# Substitutions in a minibinder against an Opitutae four-helix bundle

The binder covered a largely helical surface of a four-helix bundle protein from Opitutae, where charged and polar side chains lay beside nonpolar ones. All structures and outcomes were computed, and no binding was measured.

Target sequence: MPAIFDHERLVAYQRALKFIAWVAPLLDELPAKISVRDQLDRASTSIPLNLAEGNGKRSFVDRSRYLDSARGSGLECAACLDVLVTRRLLTAERADEGKSILLEVVSTTAGLIAHFAKQVREEQAEYGAAGRTEEKEEEEEEEEEKE

Starting binder sequence: RRVSRADLDTARDYERRLRERGVDVKVEVFLNDRGDPVLDIDAVGVDEDEFYRLLVETMPERGFMNFYANIRLRER

Backbone model:
């Protein structure tokens, strides 16, 4: 499917939506009263939303913050599945299906975070050097504005 | 903005690696509006979950490009 919004091109987003589709029947099967069901519902929804919002941010730091939240929500989903298996509300085999998708989401998101962390470090190194030059450039800009 | 030689080499490397795994695939690359490289992938006769598993298994070795893809999976 051709992408309309750029976040639709994120592999992590594509797999996050796959997890949403996978988890939906599980949520319908689970007892409504157990808190881990609500936690799984909220955490699973948070993954694609944070990926989309992070992808829309201009700064690498802001992108990384949202990506980290999405990664954390993916790990939370995996833990929710473990709780469900432990409570005998989910088989280990079915949990492994969901965890396989979550691993794809978490690993691709972690790679993006590492990439943007490198970009932030490179910008900070350039800013430090540019900071010394910036003082000179600011003086030049003030002179030009007086003209 | 232009697709770099490194981006082209990465796309070719991905295509080769996927084909080595038995996937009937073509991989091209273009830039999104921000200049990020996007893999443009056409694959035939491969199961969706199998394809994503194979794609992600090779991603940690390939940096930024591996995270953006337009994926079209067609039946043979």
């Amino acid at each position: 499917m051709p992408a309309i919004f750029d976040h639709e091109r994120l592999v992590a987003y594509q797999r996050a939506l796959k997890f949403i589709a996978w988890v939906a029947p599980l949520l319908d099967e689970l007892p409504a009263k157990i808190s881990v069901r609500d936690q799984l519902d909220r955490a699973s929804t948070s993954i694609p939303l944070n990926l989309a919002e992070g992808n829309g941010k201009r700064s690498f730091v802001d992108r990384s913050r949202y990506l980290d939240s999405a990664r954390g929500s993916g790990l939370e989903c995996a833990a929710c599945l473990d709780v469900l298996v432990t409570r005998r509300l989910l088989t280990a085999e079915r949990a492994d299906e969901g965890k396989s998708i979550l691993l794809e989401v978490v690993s691709t998101t972690a790679g993006l975070i590492a990439h943007f962390a490198k970009q932030v470090r490179e910008e900070q190194a350039e800013y430090g050097a540019a900071g010394r030059t910036e003082e000179k450039e600011e003086e030049e800009e003030e002179e030009e504005e007086k003209e | 903005r232009r697709v770099s030689r490194a981006d082209l080499d990465t796309a070719r490397d991905y295509e080769r690696r996927l084909r080595e795994r038995g996937v009937d695939v073509k991989v091209e690359v273009f830039l999104n509006d921000r200049g990020d490289p996007v893999l443009d992938i056409d694959a035939v006769g491969v199961d969706e979950d199998e394809f994503y598993r194979l794609l992600v298994e090779t991603m940690p070795e390939r940096g930024f490009m591996n995270f953006y893809a337009n994926i079209r999976l067609r039946e043979r």

The 76-residue binder met this surface with its second helix, its strands and the adjoining loops. Each design added substitutions to the running best, initially the starting binder. Substituted positions always belong to the binder.

## The second helix and the strands

The binder carrying Y to N at position 52, in the second helix, was predicted to fall far below the running best in binding. Y52 had rested against target V11, Q14 and R15 and hydrogen-bonded to Q14. The variant could not be placed reliably, probably because asparagine was too short to replace the ring's packing.

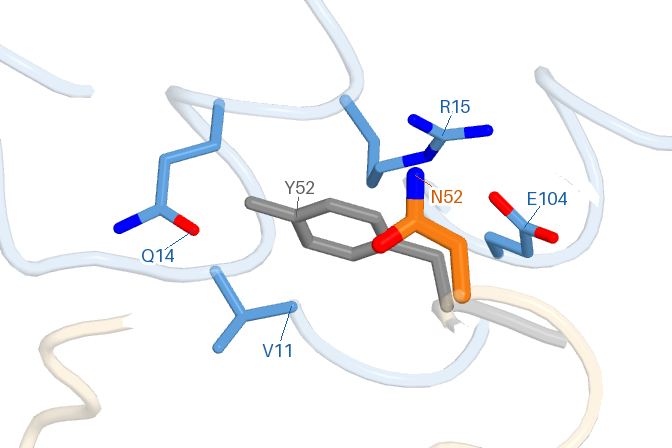
Y to N at position 52, overlaid on the earlier pose near target V11, Q14 and R15, with the old side chain gray, the new one orange and target residues blue. These views use one predicted model apiece and draw its polar contacts as dashes; only those that persist from model to model count as bonds in the text.

With Y to M at position 68, in the third strand, predicted affinity dropped sharply. Y68 had lain against target R9 and L10 and hydrogen-bonded to target N55, and the variant had no dependable bound structure. Methionine offers neither a flat ring nor a hydroxyl, and either loss may have mattered.

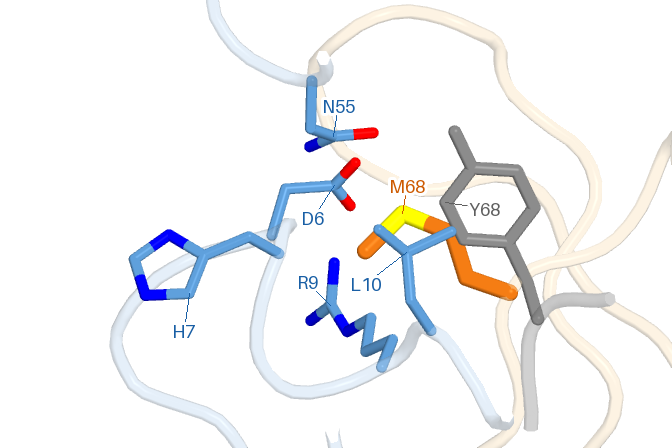
Y to M at position 68, overlaid on the earlier pose near target R9, L10 and N55.

Combining Y to L at position 52 with L to E at position 55 was computed to reduce affinity greatly, leaving the binder's placement uncertain. Leucine could not supply the tyrosine's hydrogen bond to target Q14, while glutamate put a charge where binder L55 had grazed nonpolar target V11. Either could have been responsible.

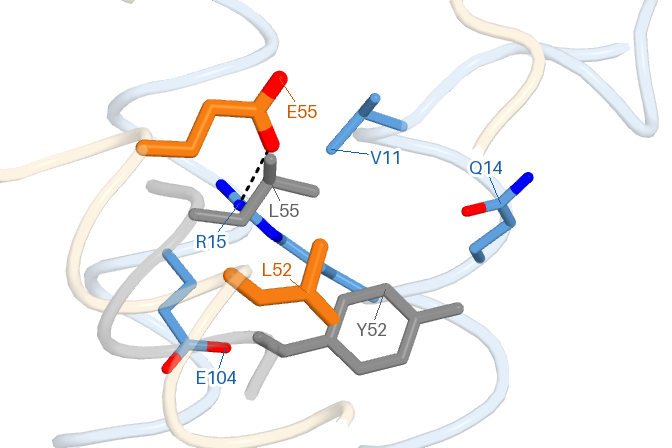
Y to L at position 52 and L to E at position 55, with target V11, Q14 and R15.

A design with F to L at position 30, N to D at position 32 and Y to W at position 52 was predicted to bind far more weakly. No reliable complex emerged. In the first strand, F30 had contacted target R9 and N32 had hydrogen-bonded to target D6, which an aspartate might repel. Tryptophan may also have fitted poorly in the tyrosine's place.

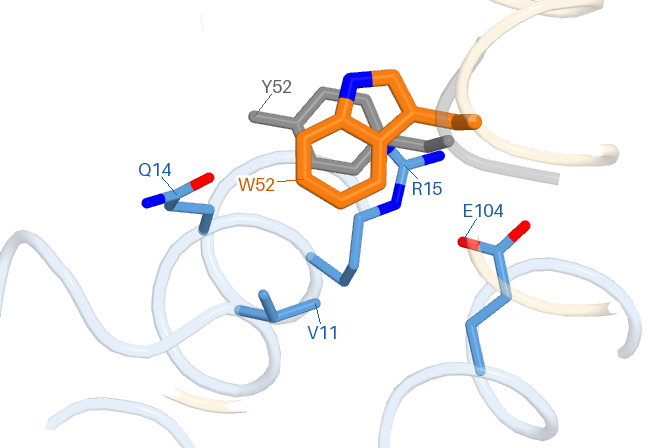
Y to W at position 52, with target V11, Q14 and R15.

After R to Q at position 34, Y to H at position 68 and A to T at position 69, predicted affinity fell steeply and the bound arrangement was unresolved. Loop residue R34 had formed a salt bridge with target D6 and, like Y68, bonded to target N55. The backbone of A69 had bonded to target R9 and Q14. Lost charge, a smaller ring and a branched side chain were all possible causes.

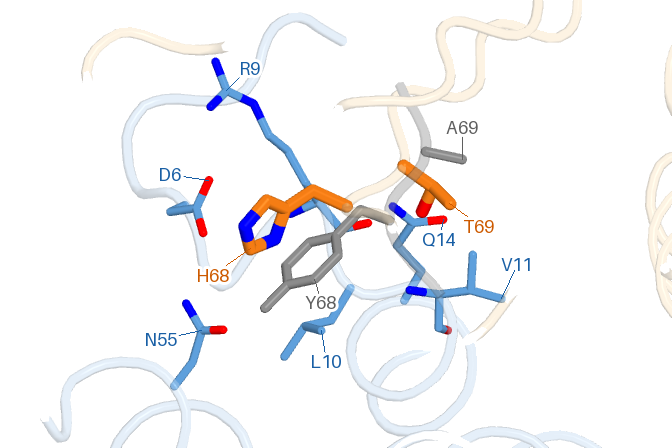
Y to H at position 68 and A to T at position 69, overlaid on the earlier pose near target R9, Q14 and N55.

R to L at position 62, in the second helix, was computed to enhance affinity, and this design became the running best. Neither side chain touched the target consistently. Elsewhere, binder F67 gained contact with target H115 and binder E48 lost its salt bridge to target R15. The contacts gave no clear explanation for the gain.

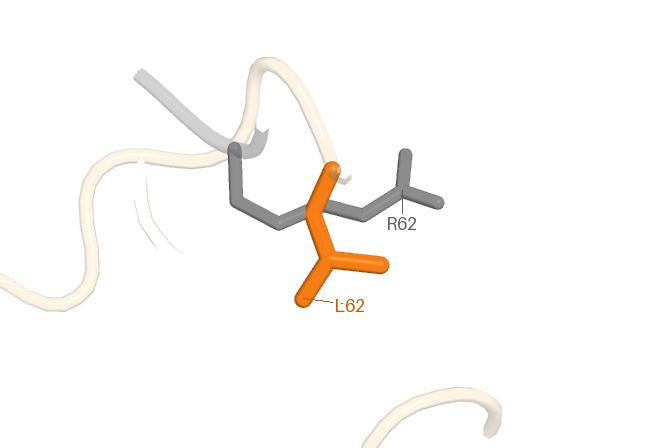
R to L at position 62, with no target residue near enough to be drawn.

## The third strand and the loop before it

The binder carrying F to Y at position 30 and Y to W at position 68 was predicted to underperform the running best. Y30 hydrogen-bonded to target R9, which F30 had only brushed. W68 kept the tyrosine's contacts and also reached target H115 and F116. However, binder N32 and V38 lost packing against target D6 and R9, respectively, so the added bulk may have disturbed the neighboring fit.

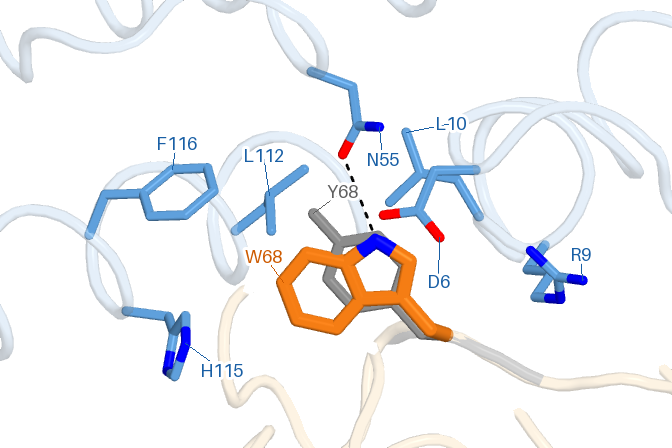
Y to W at position 68, with target R9, L10, N55, L112, H115 and F116.

With F to H at position 30 and F to W at loop position 67, modelled affinity diminished. H30 lost the light contact with target R9. W67 reproduced the phenylalanine's backbone hydrogen bond to target V11 and its packing against G111, L112 and H115. The larger ring found no new partners, and binder D36 lay near the like charge of target D6, but the cause remained uncertain.

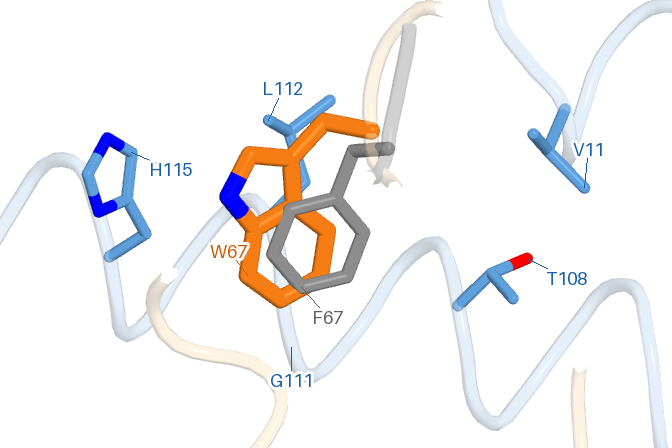
F to W at position 67, with target V11, G111, L112 and H115.

Together, N to D at position 32, R to Q at position 34 and F to Q at position 67 caused a large predicted loss of affinity. D32 replaced a hydrogen bond to target D6 with a likely repulsion. Q34 bonded to D6 but gave up the arginine's bonds to target N55. Q67 kept the backbone bond to target V11, while its packing shifted from G111, L112 and H115 to T108. No single substitution could be blamed.

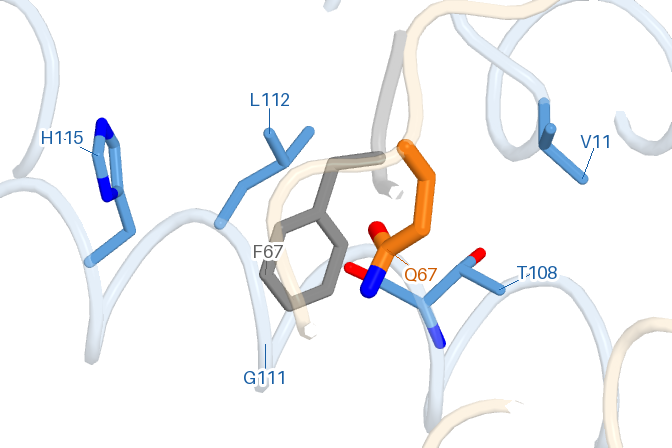
F to Q at position 67, with target V11, T108, G111, L112 and H115.

A design with Y to T at position 52 and F to Y at position 67 was predicted to bind much less well, and had no credible placement. Threonine removed the ring that had covered target V11, Q14 and R15, which may have sufficed, as with asparagine. The effect of adding a hydroxyl near target G111 and L112 could not be separated.

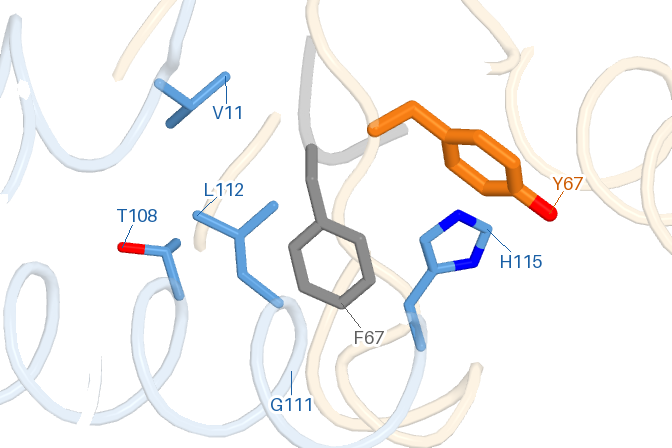
F to Y at position 67, with target V11, G111, L112 and H115.

With M to A at position 65, N to A at position 66 and F to N at position 67, predicted affinity improved, and all were carried forward. Before and after, position 65 had no lasting target contact and position 66 only grazed target V11. N67 kept the backbone bond to V11 and the contact with target L112, but left G111 and H115. A ring was evidently dispensable in this loop, although the contacts did not explain the improvement.

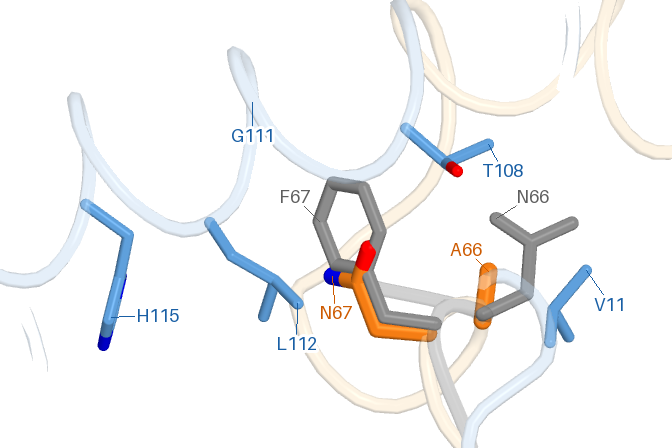
F to N at position 67 and N to A at position 66, with target V11, G111, L112 and H115.

The combination of F to Y at position 30, R to Y at position 53 and Y to H at position 68 was computed to lower affinity severely. No trustworthy complex was obtained. F30 and the helical R53 had only skimmed target R9 and E104, respectively. Y68 had packed against target R9 and L10 and bonded to N55, making its replacement a plausible but unproven cause.

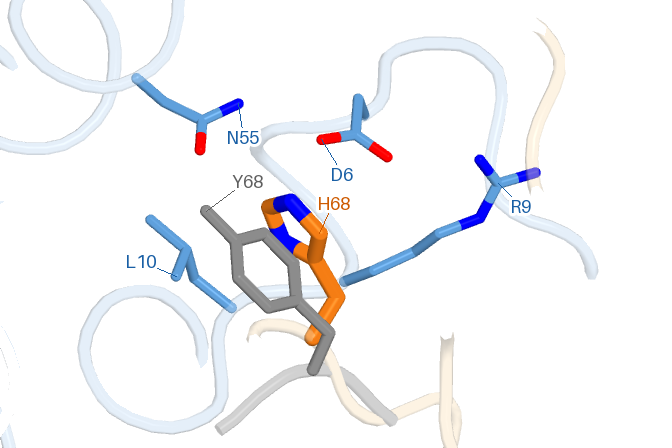
Y to H at position 68, overlaid on the earlier pose near target R9, L10 and N55.

## Around the second helix

The binder carrying V to A at position 38, in the second strand, and L to M at position 55 was predicted to roughly match the running best, which stayed in place. Alanine loosened the packing against target R9, while methionine touched target V11 as lightly as leucine had. Binder Y68 gained packing against target D6 and N55, perhaps in compensation.

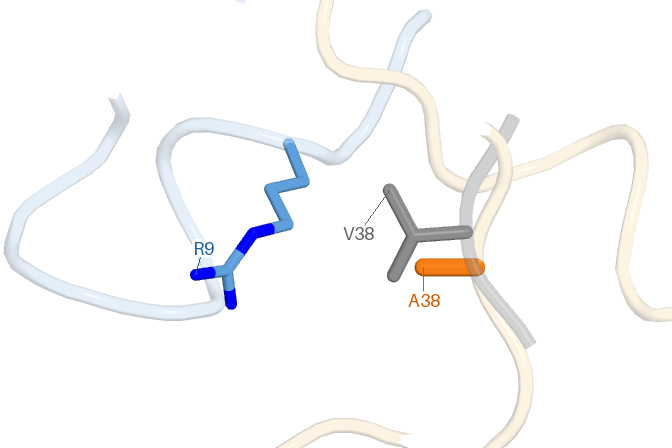
V to A at position 38, with target R9.

With R to A at position 17, in the first helix, and P to K at position 60, in the second, predicted affinity rose, giving a new running best. Position 17 had no persistent target contact in either form, and K60 merely brushed target S107. Binder F64, however, gained packing against target S107 and T108 and a backbone hydrogen bond to H115. Removing proline may have let the helix and following loop settle closer, although neither substitution was tested alone.

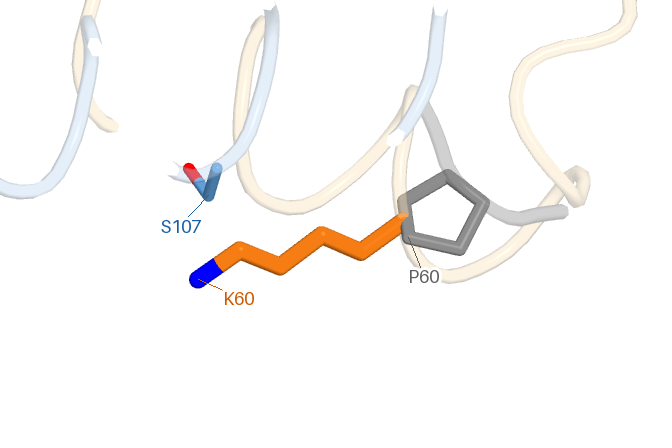
P to K at position 60, with target S107.

Pairing D to E at position 49 with N to I at position 67 was computed to be about neutral for affinity and was not kept. Helical E49 preserved the salt bridges to target R15 and K18 but approached the like charge of E104. I67 retained the backbone bond to target V11 and extended its packing from L112 to H115 and F116, while binder F64 lost contact with target S107. Gains and losses may have cancelled.

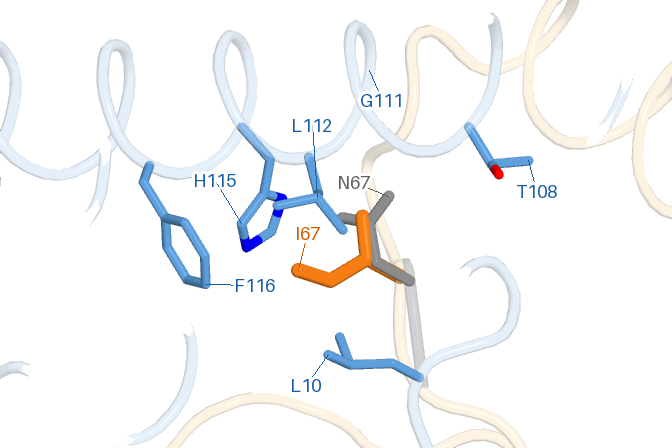
N to I at position 67, with target L112, H115 and F116.

The binder carrying L to K at position 55 was predicted to bind far more weakly than the running best. Leucine had by then packed against target V11, whereas lysine hardly reached it. Binder D36 gained hydrogen bonds to target H115 and Q119, but D49 lost its salt bridge to R15 and F64 its bond to H115. A charge beside the nonpolar valine probably unsettled the interface.

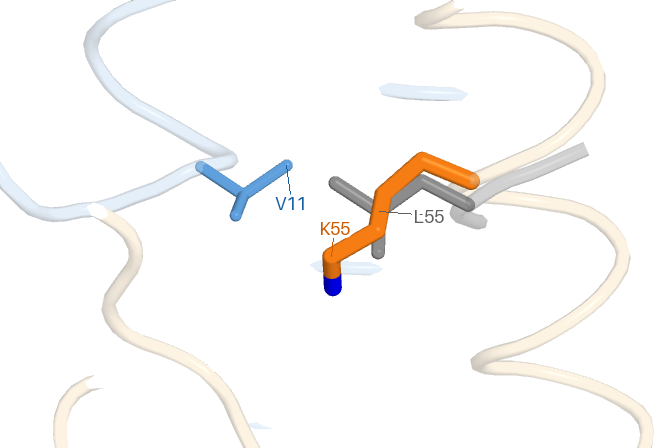
L to K at position 55, with target V11.

After D to F at position 49, R to E at position 53 and F to D at position 64, modelled affinity declined sharply, with no dependable bound structure. F49 could not form the salt bridges to target R15 and K18, and E53 placed an acid near target E104. D64 replaced the loop ring that had covered target S107, T108 and G111. Each change could have contributed.

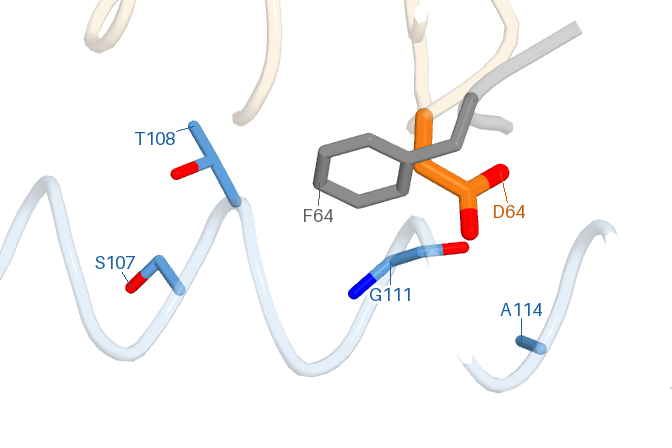
F to D at position 64, with target S107, T108 and G111.

R to T at position 53 left predicted affinity essentially unchanged and was not carried forward. Threonine hydrogen-bonded to target E104, which arginine had scarcely contacted, while binder F30 lost its packing against target R9. A bond at this edge of the interface may have been worth little.

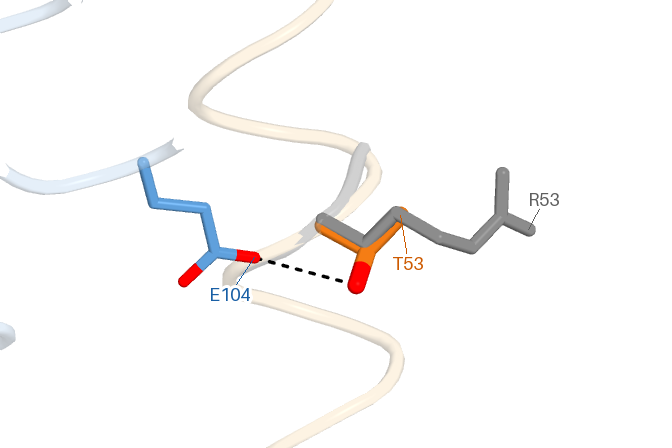
R to T at position 53, with target E104.

A design with Y to F at position 52, A to G at position 65 and N to A at position 67 was predicted to bind less well than the running best. F52 still packed against target V11, Q14 and R15 but lost the hydrogen bond to Q14. G65, like alanine, only grazed target H115. A67 kept the backbone bond to V11 but lost contact with target L112. The missing hydroxyl, the lost packing or a more flexible loop could each have mattered.

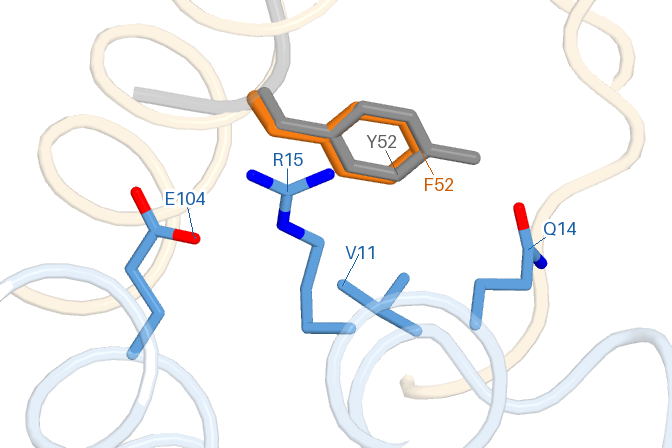
Y to F at position 52, with target V11, Q14 and R15.

## What the target wanted from a binder

The best design overall had far better predicted binding than the start and a confidently modelled interface. It carried R to A at position 17, P to K at 60, R to L at 62, M to A at 65, N to A at 66 and F to N at 67.

Final binder sequence: RRVSRADLDTARDYERALRERGVDVKVEVFLNDRGDPVLDIDAVGVDEDEFYRLLVETMKELGFAANYANIRLRER

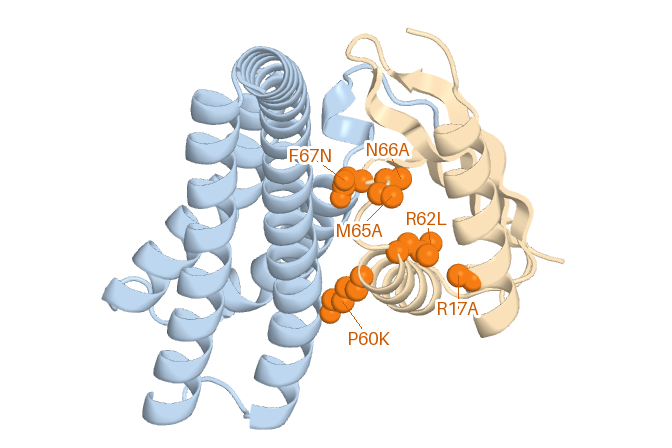
The final complex, with the target pale blue, the binder pale orange and side chains that differ from the start shown as orange spheres.

The predictions favored tyrosine at binder positions 52 and 68, where a ring could pack and a hydroxyl could bond. Y52 covered target V11, Q14 and R15, and Y68 engaged target R9, L10 and N55. Every design replacing either did worse, although only asparagine at 52 and methionine at 68 were tested alone.

They also favored a nonpolar side chain at position 55, against target V11, and backbone hydrogen bonds from positions 67 and 69 to target V11, R9 and Q14. Asparagine or isoleucine could serve at 67. Evidence from combined substitutions supported an acid at 49 for target R15 and K18, N32 for target D6, R34 for target N55, and F64 over target S107, T108 and G111. Binder V56 and M59 added nonpolar packing against target T108 but were never varied.

The predictions argued against a charge at position 55 and, less directly, against acids facing target D6 or E104. Larger rings and extra contacts did not ensure a benefit. The predicted gains came largely with changes at positions that had little target contact, which favored keeping the central contacts intact while varying the helix and loop around them.